# Edits to a helical minibinder against an HNH nuclease domain-containing protein

The starting design is a 63-residue minibinder with two main helices and an acidic N-terminal tail. It has no well-defined position on its target, an HNH nuclease domain-containing protein. The structures and binding outcomes described here are computed predictions, not measurements.

Target sequence: MTVITLKDTDPIEAHLGSLKTWKRDAKKFKQTATYDLASDSINIINKLRKENEALRKGAPAVGNFTRTPADLAFSNYIRARAGYRCQRCGTQYPPKSNGLQCSHNFSRRYYNIRFHPDNALALCHNCHNYWFSKDITKAARFLEETVGKNKLAELERLKKQPDATKRPPQSELDAIAEHYQQLIKTIQAA

Starting binder: DDDDQGNMTKKQLLEAVEDEIEDVGMDILELMESEDDDESKEAFIKDLLKILKYLYKIRKYLQ

Folding the sequences together gives this model.
């Protein structure tokens, strides 16, 4: 690995390369289950890449797959607001850790609530993806207790509006980024 | 806001699954583009790919 610098290669291509090596070794040592997992993973990544490419060609702004300064500022704000702790399990993370994620309560595809401060929580990877996907009833109860029924109902109302998925102008996205950058400074000064 | 499961259609279930696929897909791409290079990044991506594979199977069933 010392001769491969991941910064000089497409991260997706680097991951595919590792999977192809794993697949080759699994075949060499007759590890059928490992071979199948590696093969399936390669196929899923290639399928995701094709779908992402098709979305980019078919729409002038496929913002759901591209992180903007507003997305970064909002994510940083949500994590800072939580004191860099998972709001479900309490685990503390460094400010720049990939382990603590900005977890949207309703899909990021709804631009009219994508940057709404009640539409995201700071959750660790396990609470964000594993725990919620395995126990929907417990996840729904957690959201009601943490966010509140009235706030969730208002978000659902906004999400159902006819233009909810319309991407705002770049100037509005820039203003959103500046707004959350300023809020982070306020949290850090306290 | 109605929990009447007798009215949840195949179309409604498909829409919910497609919403989740987009969000998981965005999570994967954001991790891949992250400048932070902690060792858990690769494990998180692998977990999300397994979830995405499951979601694609559900989508195929509903189509």
């Amino acid at each position: 690995m010392t001769v491969i610098t991941l910064k000089d290669t497409d991260p997706i291509e680097a991951h595919l390369g590792s999977l192809k090596t794993w697949k080759r070794d699994a075949k060499k040592f007759k590890q059928t289950a490992t071979y199948d997992l590696a093969s399936d993973s390669i196929n899923i990544i290639n399928k995701l890449r094709k779908e992402n490419e098709a979305l980019r060609k078919g729409a002038p702004a496929v913002g759901n797959f591209t992180r903007t300064p507003a997305d970064l500022a909002f994510s940083n704000y949500i994590r800072a607001r939580a004191g860099y702790r998972c709001q479900r399990c309490g685990t503390q993370y460094p400010p720049k850790s990939n382990g603590l994620q900005c977890s949207h309560n309703f899909s990021r595809r709804y631009y009219n609530i994508r940057f709404h401060p009640d539409n995201a929580l700071a959750l660790c990877h396990n609470c964000h993806n594993y725990w919620f996907s395995k126990d929907i009833t417990k996840a729904a109860r957690f959201l009601e207790e943490t966010v509140g029924k009235n706030k969730l109902a208002e978000l659902e109302r906004l999400k159902k509006q006819p233009d909810a998925t319309k991407r705002p102008p770049q100037s509005e996205l820039d203003a959103i980024a500046e707004h959350y950058q300023q809020l982070i400074k306020t949290i850090q000064a306290a | 806001d109605d929990d009447d499961q007798g009215n949840m259609t195949k179309k409604q279930l498909l829409e919910a699954v497609e919403d989740e696929i987009e969000d998981v897909g965005m999570d994967i791409l954001e991790l891949m583009e992250s400048e932070d290079d902690d060792e858990s990044k690769e494990a998180f991506i692998k977990d999300l790919l397994k979830i995405l594979k499951y979601l694609y199977k559900i989508r195929k069933y509903l189509q």

Each round edits the reference, the best design so far. Edits always refer to binder residues.

## Round 1: Asp2 to Pro, Ile51 to Arg

If the binder takes on Asp2 to Pro and Ile51 to Arg, its predicted engagement with the target improves. It now settles into a defined position, with Arg51 in helix 2 hydrogen bonding to target Asn129, which an isoleucine side chain cannot do. Pro2, in the tail, makes no lasting contact. The new bond may help, but the edits are not tested separately. Both enter the reference.

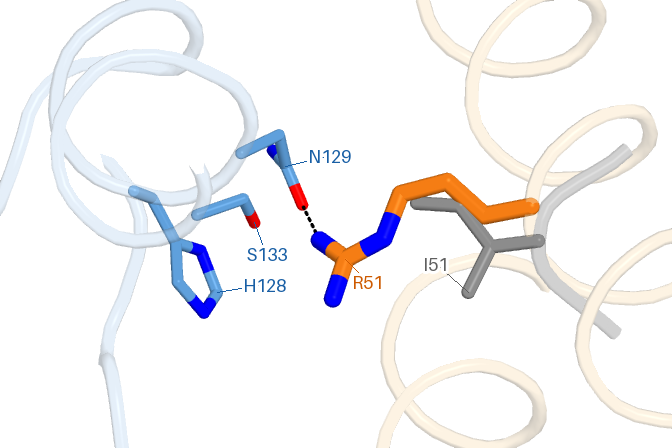
Ile51 to Arg near target His128, Asn129 and Ser133, with the old side chain gray, the new one orange and target residues blue. Only one of the repeated predictions is pictured each time, with dashes for its possible hydrogen bonds; the description keeps to bonds found in a majority of the models.

## Round 2: Ile21 to Val, Leu31 to Phe, Ser34 to Ala, Leu52 to Gly

The variant with Ile21 to Val, Leu31 to Phe, Ser34 to Ala and Leu52 to Gly is predicted to bind far worse, and it has no reliable placement. In the reference, Ile21 rests on target Phe65 and Leu52 on target Ile44, while Leu31 and Ser34 both meet target Asn98. Alanine cannot keep the serine's hydrogen bond, and glycine removes a hydrophobic side chain and may weaken helix 2. Any of these could contribute. The reference stands.

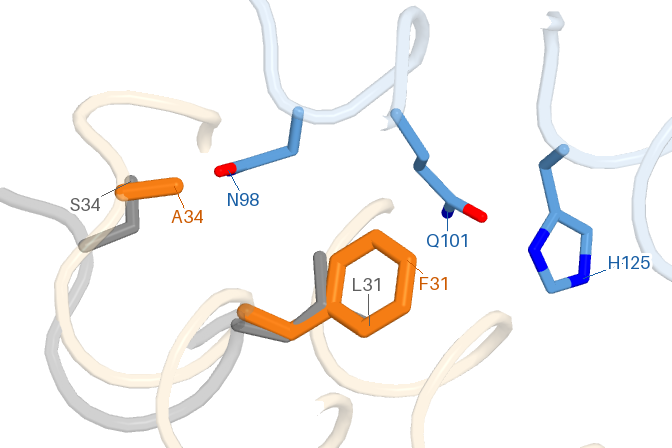
Leu31 to Phe and Ser34 to Ala, overlaid on the reference pose near target Asn98, Gln101 and His125.

## Round 3: Asp19 to Ser, Asp23 to Pro, Glu33 to Ile, Phe44 to Ser

Predicted binding after Asp19 to Ser, Asp23 to Pro, Glu33 to Ile and Phe44 to Ser is far worse than that of the reference, with no settled pose. The three acids lie along helix 1 and form salt bridges with target arginines: Asp19 with Arg109, Asp23 with Arg108, and Glu33 with Arg56 and Arg67. Phe44 in helix 2 lies against target Asn98, Gly99 and His125. Losing these charges and the ring while putting proline in a helix offers several plausible causes. The edits are dropped.

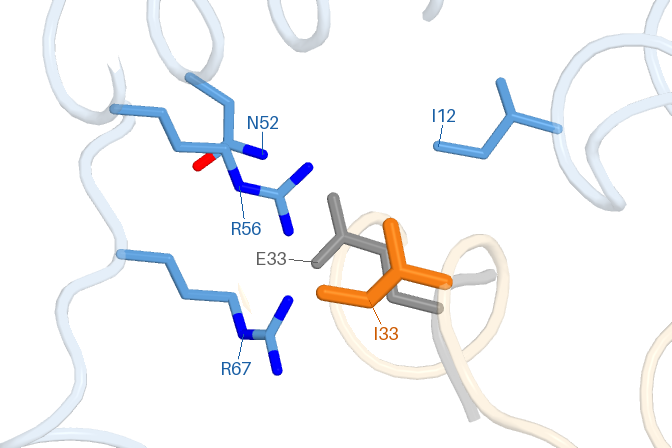
Glu33 to Ile, overlaid on the reference pose near target Ile12, Asn52, Arg56 and Arg67.

## Round 4: Gly25 to Leu, Asp38 to Glu, Leu49 to Asn, Lys53 to Met

The variant carrying Gly25 to Leu, Asp38 to Glu, Leu49 to Asn and Lys53 to Met is expected to bind less tightly, and its position becomes uncertain. Gly25, Asp38 and Lys53 only graze the target in the reference. Leu49 in helix 2 has firmer contact, with target Ser41 and Ile45, where polar asparagine may fit poorly, although its role is not isolated. None is kept.

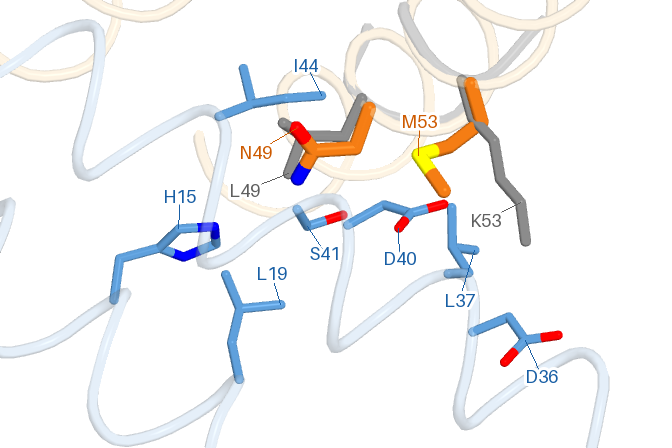
Leu49 to Asn and Lys53 to Met, overlaid on the reference pose near target Leu37, Asp40, Ser41 and Ile44.

## Round 5: Asp23 to Tyr, Glu30 to Gln

Introduced together, Asp23 to Tyr and Glu30 to Gln are a large predicted setback, leaving no dependable pose. In the reference, Asp23 sits against target Ser107 and engages both the backbone and the charge of target Arg108. Glu30 hydrogen bonds to target Ser75. Glutamine can still form hydrogen bonds, so the bulky, uncharged tyrosine is the likelier cause, though both edits remove a negative charge. The reference is unchanged.

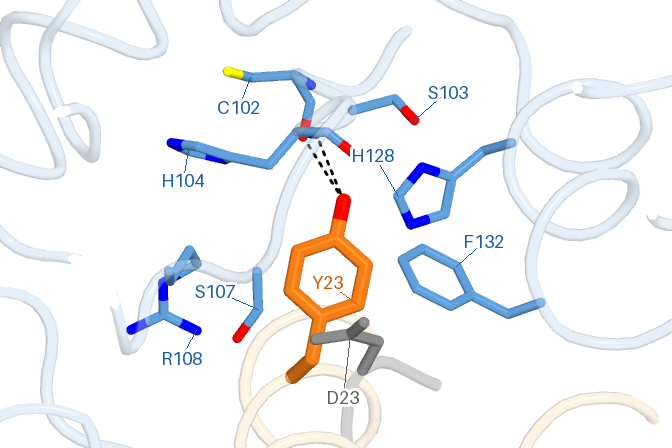
Asp23 to Tyr near target Ser107, Arg108, His128 and Phe132.

## Round 6: Glu22 to Tyr

With Glu22 to Tyr, the binder's predicted engagement is greatly enhanced. The glutamate in helix 1 touches only target Asn64. Tyrosine lies against target Arg108 and Arg109 and hydrogen bonds to target Arg114, while binder Asp19 gains contact with target Tyr110. The ring probably suits this basic patch because it offers the arginines a broad surface and a hydroxyl. This single edit is carried forward.

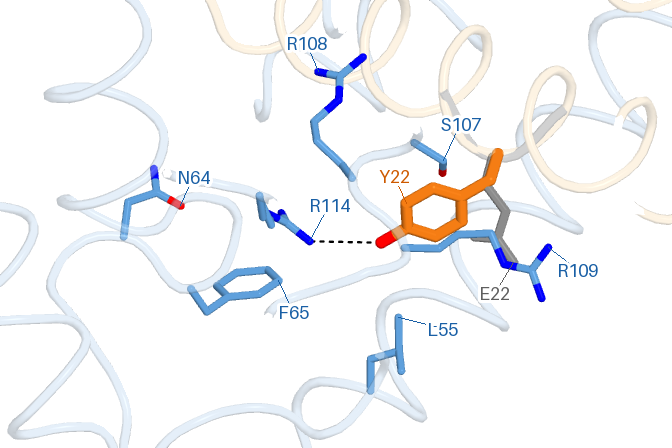
Glu22 to Tyr near target Asn64, Arg108, Arg109 and Arg114.

## Round 7: Lys53 to Arg

The Lys53 to Arg variant is judged about equivalent in predicted binding. Both side chains reach from helix 2 to form a salt bridge with target Asp40. Arginine also touches target Leu37, which evidently adds little. Lysine stays.

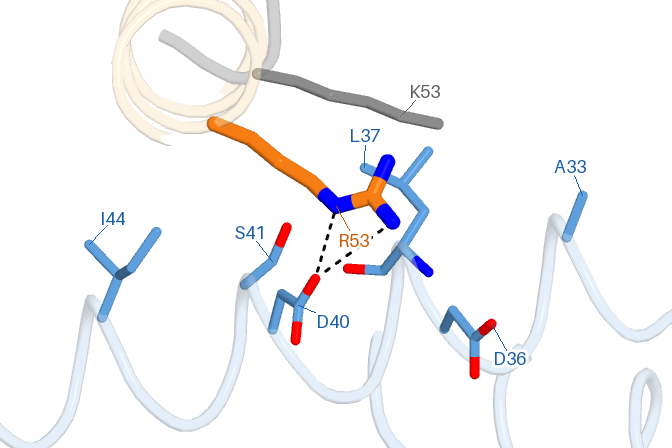
Lys53 to Arg near target Leu37, Asp40 and Ile44.

## Round 8: Gly25 to Ile, Asp36 to Glu

Modelled binding after Gly25 to Ile and Asp36 to Glu is better than that of the reference. Gly25 in helix 1 merely brushes target Leu48, whereas isoleucine supplies a hydrophobic surface against target Phe65. In the loop between the helices, Asp36 bonds to the backbone of target Asn98; the longer glutamate retains a backbone hydrogen bond with that residue and reaches target Lys96.

Binder Asp19 and Asp38 gain hydrogen bonds to target Ser107 and Asn98, respectively, while binder Leu48 eases off target His125. Either edit could explain the gain, and both are kept.

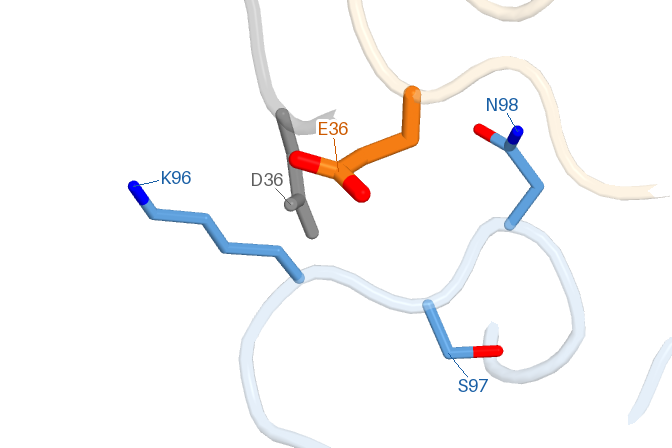
Asp36 to Glu near target Lys96, Ser97 and Asn98.

## Round 9: Asp3 to Phe

The Asp3 to Phe variant is predicted to bind about as tightly as the reference. The aspartate in the tail has no persistent partner, while phenylalanine meets target Phe132. This aromatic contact brings no clear benefit, and the edit is not adopted.

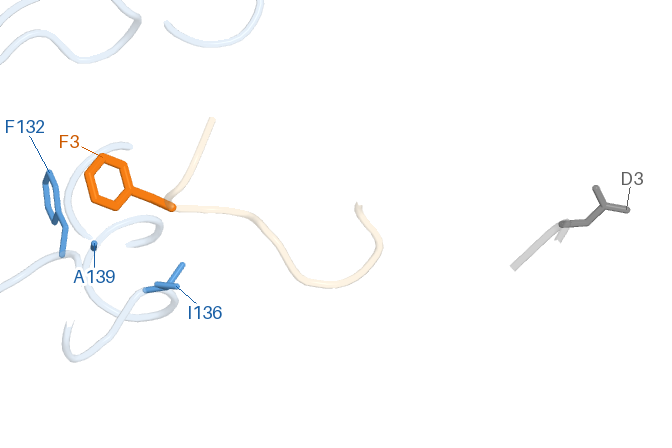
Asp3 to Phe near target Phe132, Ile136 and Ala139, with the reference overlaid on the new pose.

## Round 10: Met32 to Ile, Phe44 to Tyr, Leu48 to Tyr, Tyr56 to Arg

As a set, Met32 to Ile, Phe44 to Tyr, Leu48 to Tyr and Tyr56 to Arg are a predicted setback. The binder shifts, and position 32 moves from target Ile12 to Ser18, Leu19 and Trp22. Tyr48 gains a hydrogen bond to target Gln101, and Arg56 a salt bridge to target Glu51. However, position 44 leaves target Asn98, binder Ser34 and Glu36 lose their bonds to it, and Glu36 also leaves target Lys96. The new contacts apparently fail to compensate for releasing this target loop. The reference holds.

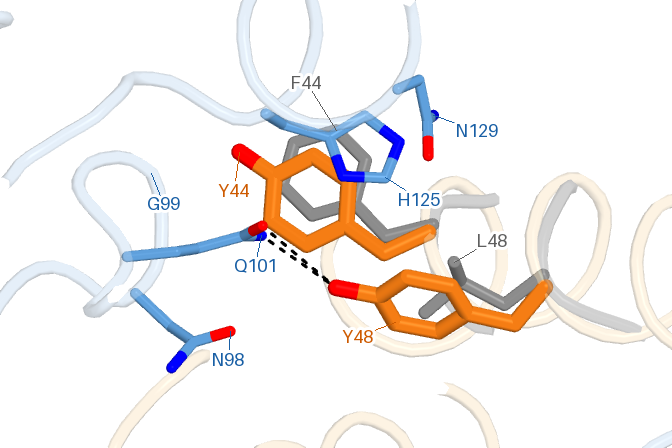
Phe44 to Tyr and Leu48 to Tyr near target Asn98, Gln101 and His125, with the reference overlaid on the new pose.

## Round 11: Glu36 to Met, Leu49 to Lys

If the binder takes on Glu36 to Met and Leu49 to Lys, its engagement is expected to be impaired. Methionine touches target Asn98 but lacks the glutamate's backbone bond and its contact with target Lys96. Lys49 gives up the leucine's slight contact with target Ile44. As the binder moves, its Ser34 and Asp19 lose hydrogen bonds to target Asn98 and Ser107. A looser hold on the Asn98 loop again may be responsible. Neither edit is retained.

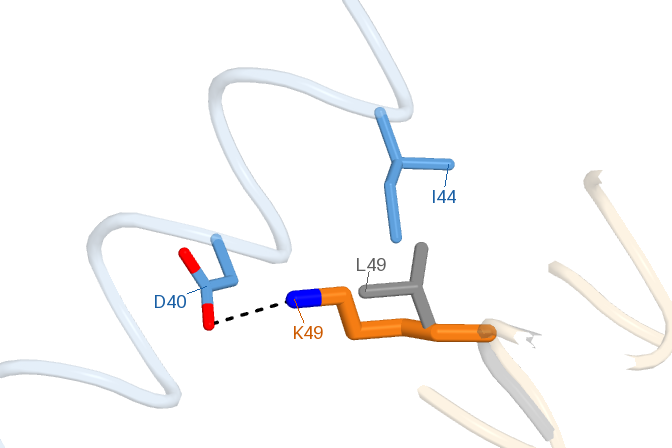
Leu49 to Lys near target Asp40 and Ile44, with the reference overlaid on the new pose.

## Round 12: Tyr22 to Gln, Glu33 to Gln, Asp47 to Ala, Lys53 to Asp

The variant with Tyr22 to Gln, Glu33 to Gln, Asp47 to Ala and Lys53 to Asp is judged far worse in predicted binding and cannot be placed reliably. It removes the ring that lies against target Phe65, Arg108 and Arg109, the Glu33 salt bridge to target Arg67, and the Asp47 hydrogen bonds to target His125 and Tyr130. Lys53 has no stable contact in this reference. Round 6 makes the lost tyrosine a likely contributor, but the others may matter too. All are discarded.

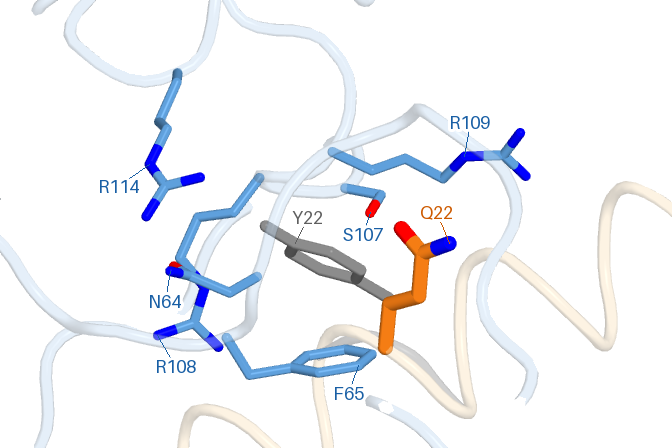
Tyr22 to Gln, overlaid on the reference pose near target Phe65, Arg108, Arg109 and Arg114.

## Round 13: Met26 to Ile, Asp27 to Trp, Leu49 to Met, Leu52 to Ile

Computed binding after Met26 to Ile, Asp27 to Trp, Leu49 to Met and Leu52 to Ile is far worse than that of the reference. Met26 spans target Phe65, Arg67 and Arg108, while the shorter isoleucine reaches only Arg108. Trp27 contacts target Gln101 and His128 but forfeits the aspartate's salt bridge to Arg108. Positions 49 and 52 have little contact before or after.

The binder shifts, and although its Glu30 now pairs with target Arg108, contacts with target Phe65, Ser107 and Asn98 are lost. The helix 1 edits seem the likelier cause. The reference remains.

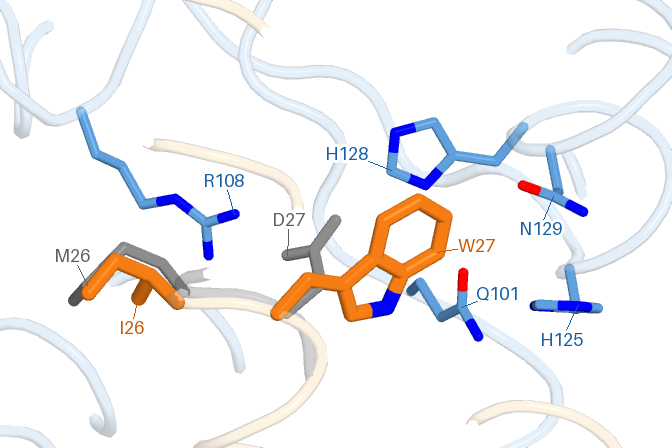
Asp27 to Trp and Met26 to Ile near target Gln101, Arg108 and His128, with the reference overlaid on the new pose.

## Round 14: Asp1 to Ser, Asp3 to Phe, Leu13 to Gln, Glu20 to Lys

The variant carrying Asp1 to Ser, Asp3 to Phe, Leu13 to Gln and Glu20 to Lys is predicted to bind more tightly. The pose adjusts and the previously unengaged tail meets the target. Ser1 forms a backbone hydrogen bond with target Glu156, Phe3 settles on target Ile136, Ala139, Ala140 and Leu143, and binder Gln5 joins it at Ile136. Positions 13 and 20 remain without steady contacts.

Phe3 alone is neutral in round 9, so any benefit from it appears to depend on the accompanying edits. Removing Asp1 may let the tail approach acidic Glu156 and bring the ring onto this hydrophobic patch. All four edits are carried forward.

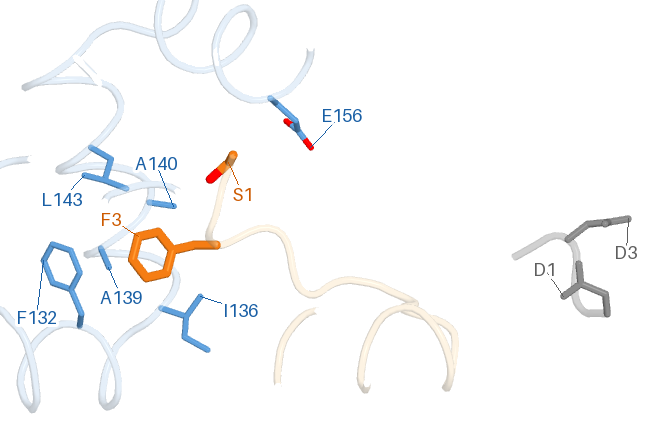
Asp3 to Phe and Asp1 to Ser near target Ile136, Ala139, Leu143 and Glu156, with the reference overlaid on the new pose.

## Round 15: Ile25 to Pro

Introduced alone, Ile25 to Pro is a large predicted setback. Isoleucine rests on target Leu48 and Phe65, whereas proline meets target Ile44 in a displaced pose. Despite some new contacts, including a salt bridge from binder Glu15 to target Lys159, binder Gln5, Asp19 and Tyr22 each lose one. Proline lacks the backbone hydrogen a helix needs and probably distorts helix 1. Isoleucine is retained.

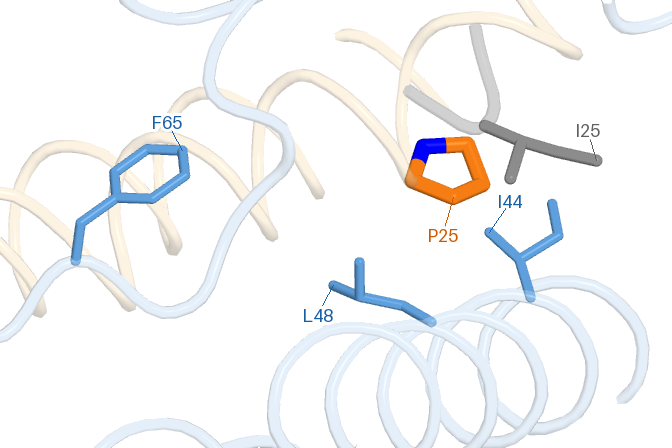
Ile25 to Pro near target Ile44, Leu48 and Phe65.

## The final design

The round 14 design is the best overall, with a confidently modelled interface and far better predicted binding than the start. It carries Ser1, Pro2, Phe3, Gln13, Lys20, Tyr22, Ile25, Glu36 and Arg51.

Final binder: SPFDQGNMTKKQQLEAVEDKIYDVIMDILELMESEEDDESKEAFIKDLLKRLKYLYKIRKYLQ

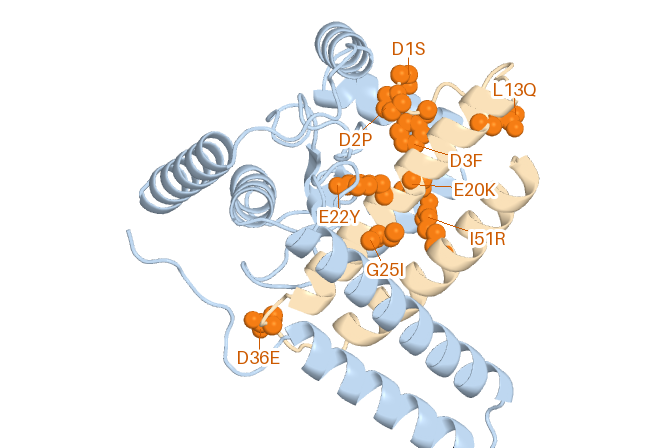
The final complex, with the target pale blue, the binder pale orange and side chains that differ from the start as orange spheres.

## What the predictions favor

Helix 1 carries much of the interface. The clearest preference is for tyrosine at binder position 22, against target Arg108, Arg109 and Arg114. Around it, the predictions favor acids: Asp19 for target Arg109 and Lys159, Asp23 and Asp27 for target Arg108, and Glu30 and Glu33 for target Arg67. Hydrophobic Ile25, Met26 and Leu29 cover target Phe65.

Polar binder residues Ser34, Glu36 and Asp38 hold target Asn98. In helix 2, Phe44 and Asp47 meet target His125, Arg51 bonds to target Asn129, and either lysine or arginine at 53 can pair with target Asp40. A less acidic tail with Phe3 can reach the hydrophobic patch around target Ile136.

The predictions disfavor proline within helix 1, removal of the acids facing the target's arginines, and new contacts gained at the expense of the target's Asn98 loop. Apart from the single edits at positions 3, 22, 25 and 53, these preferences are inferred from modelled contacts and grouped edits.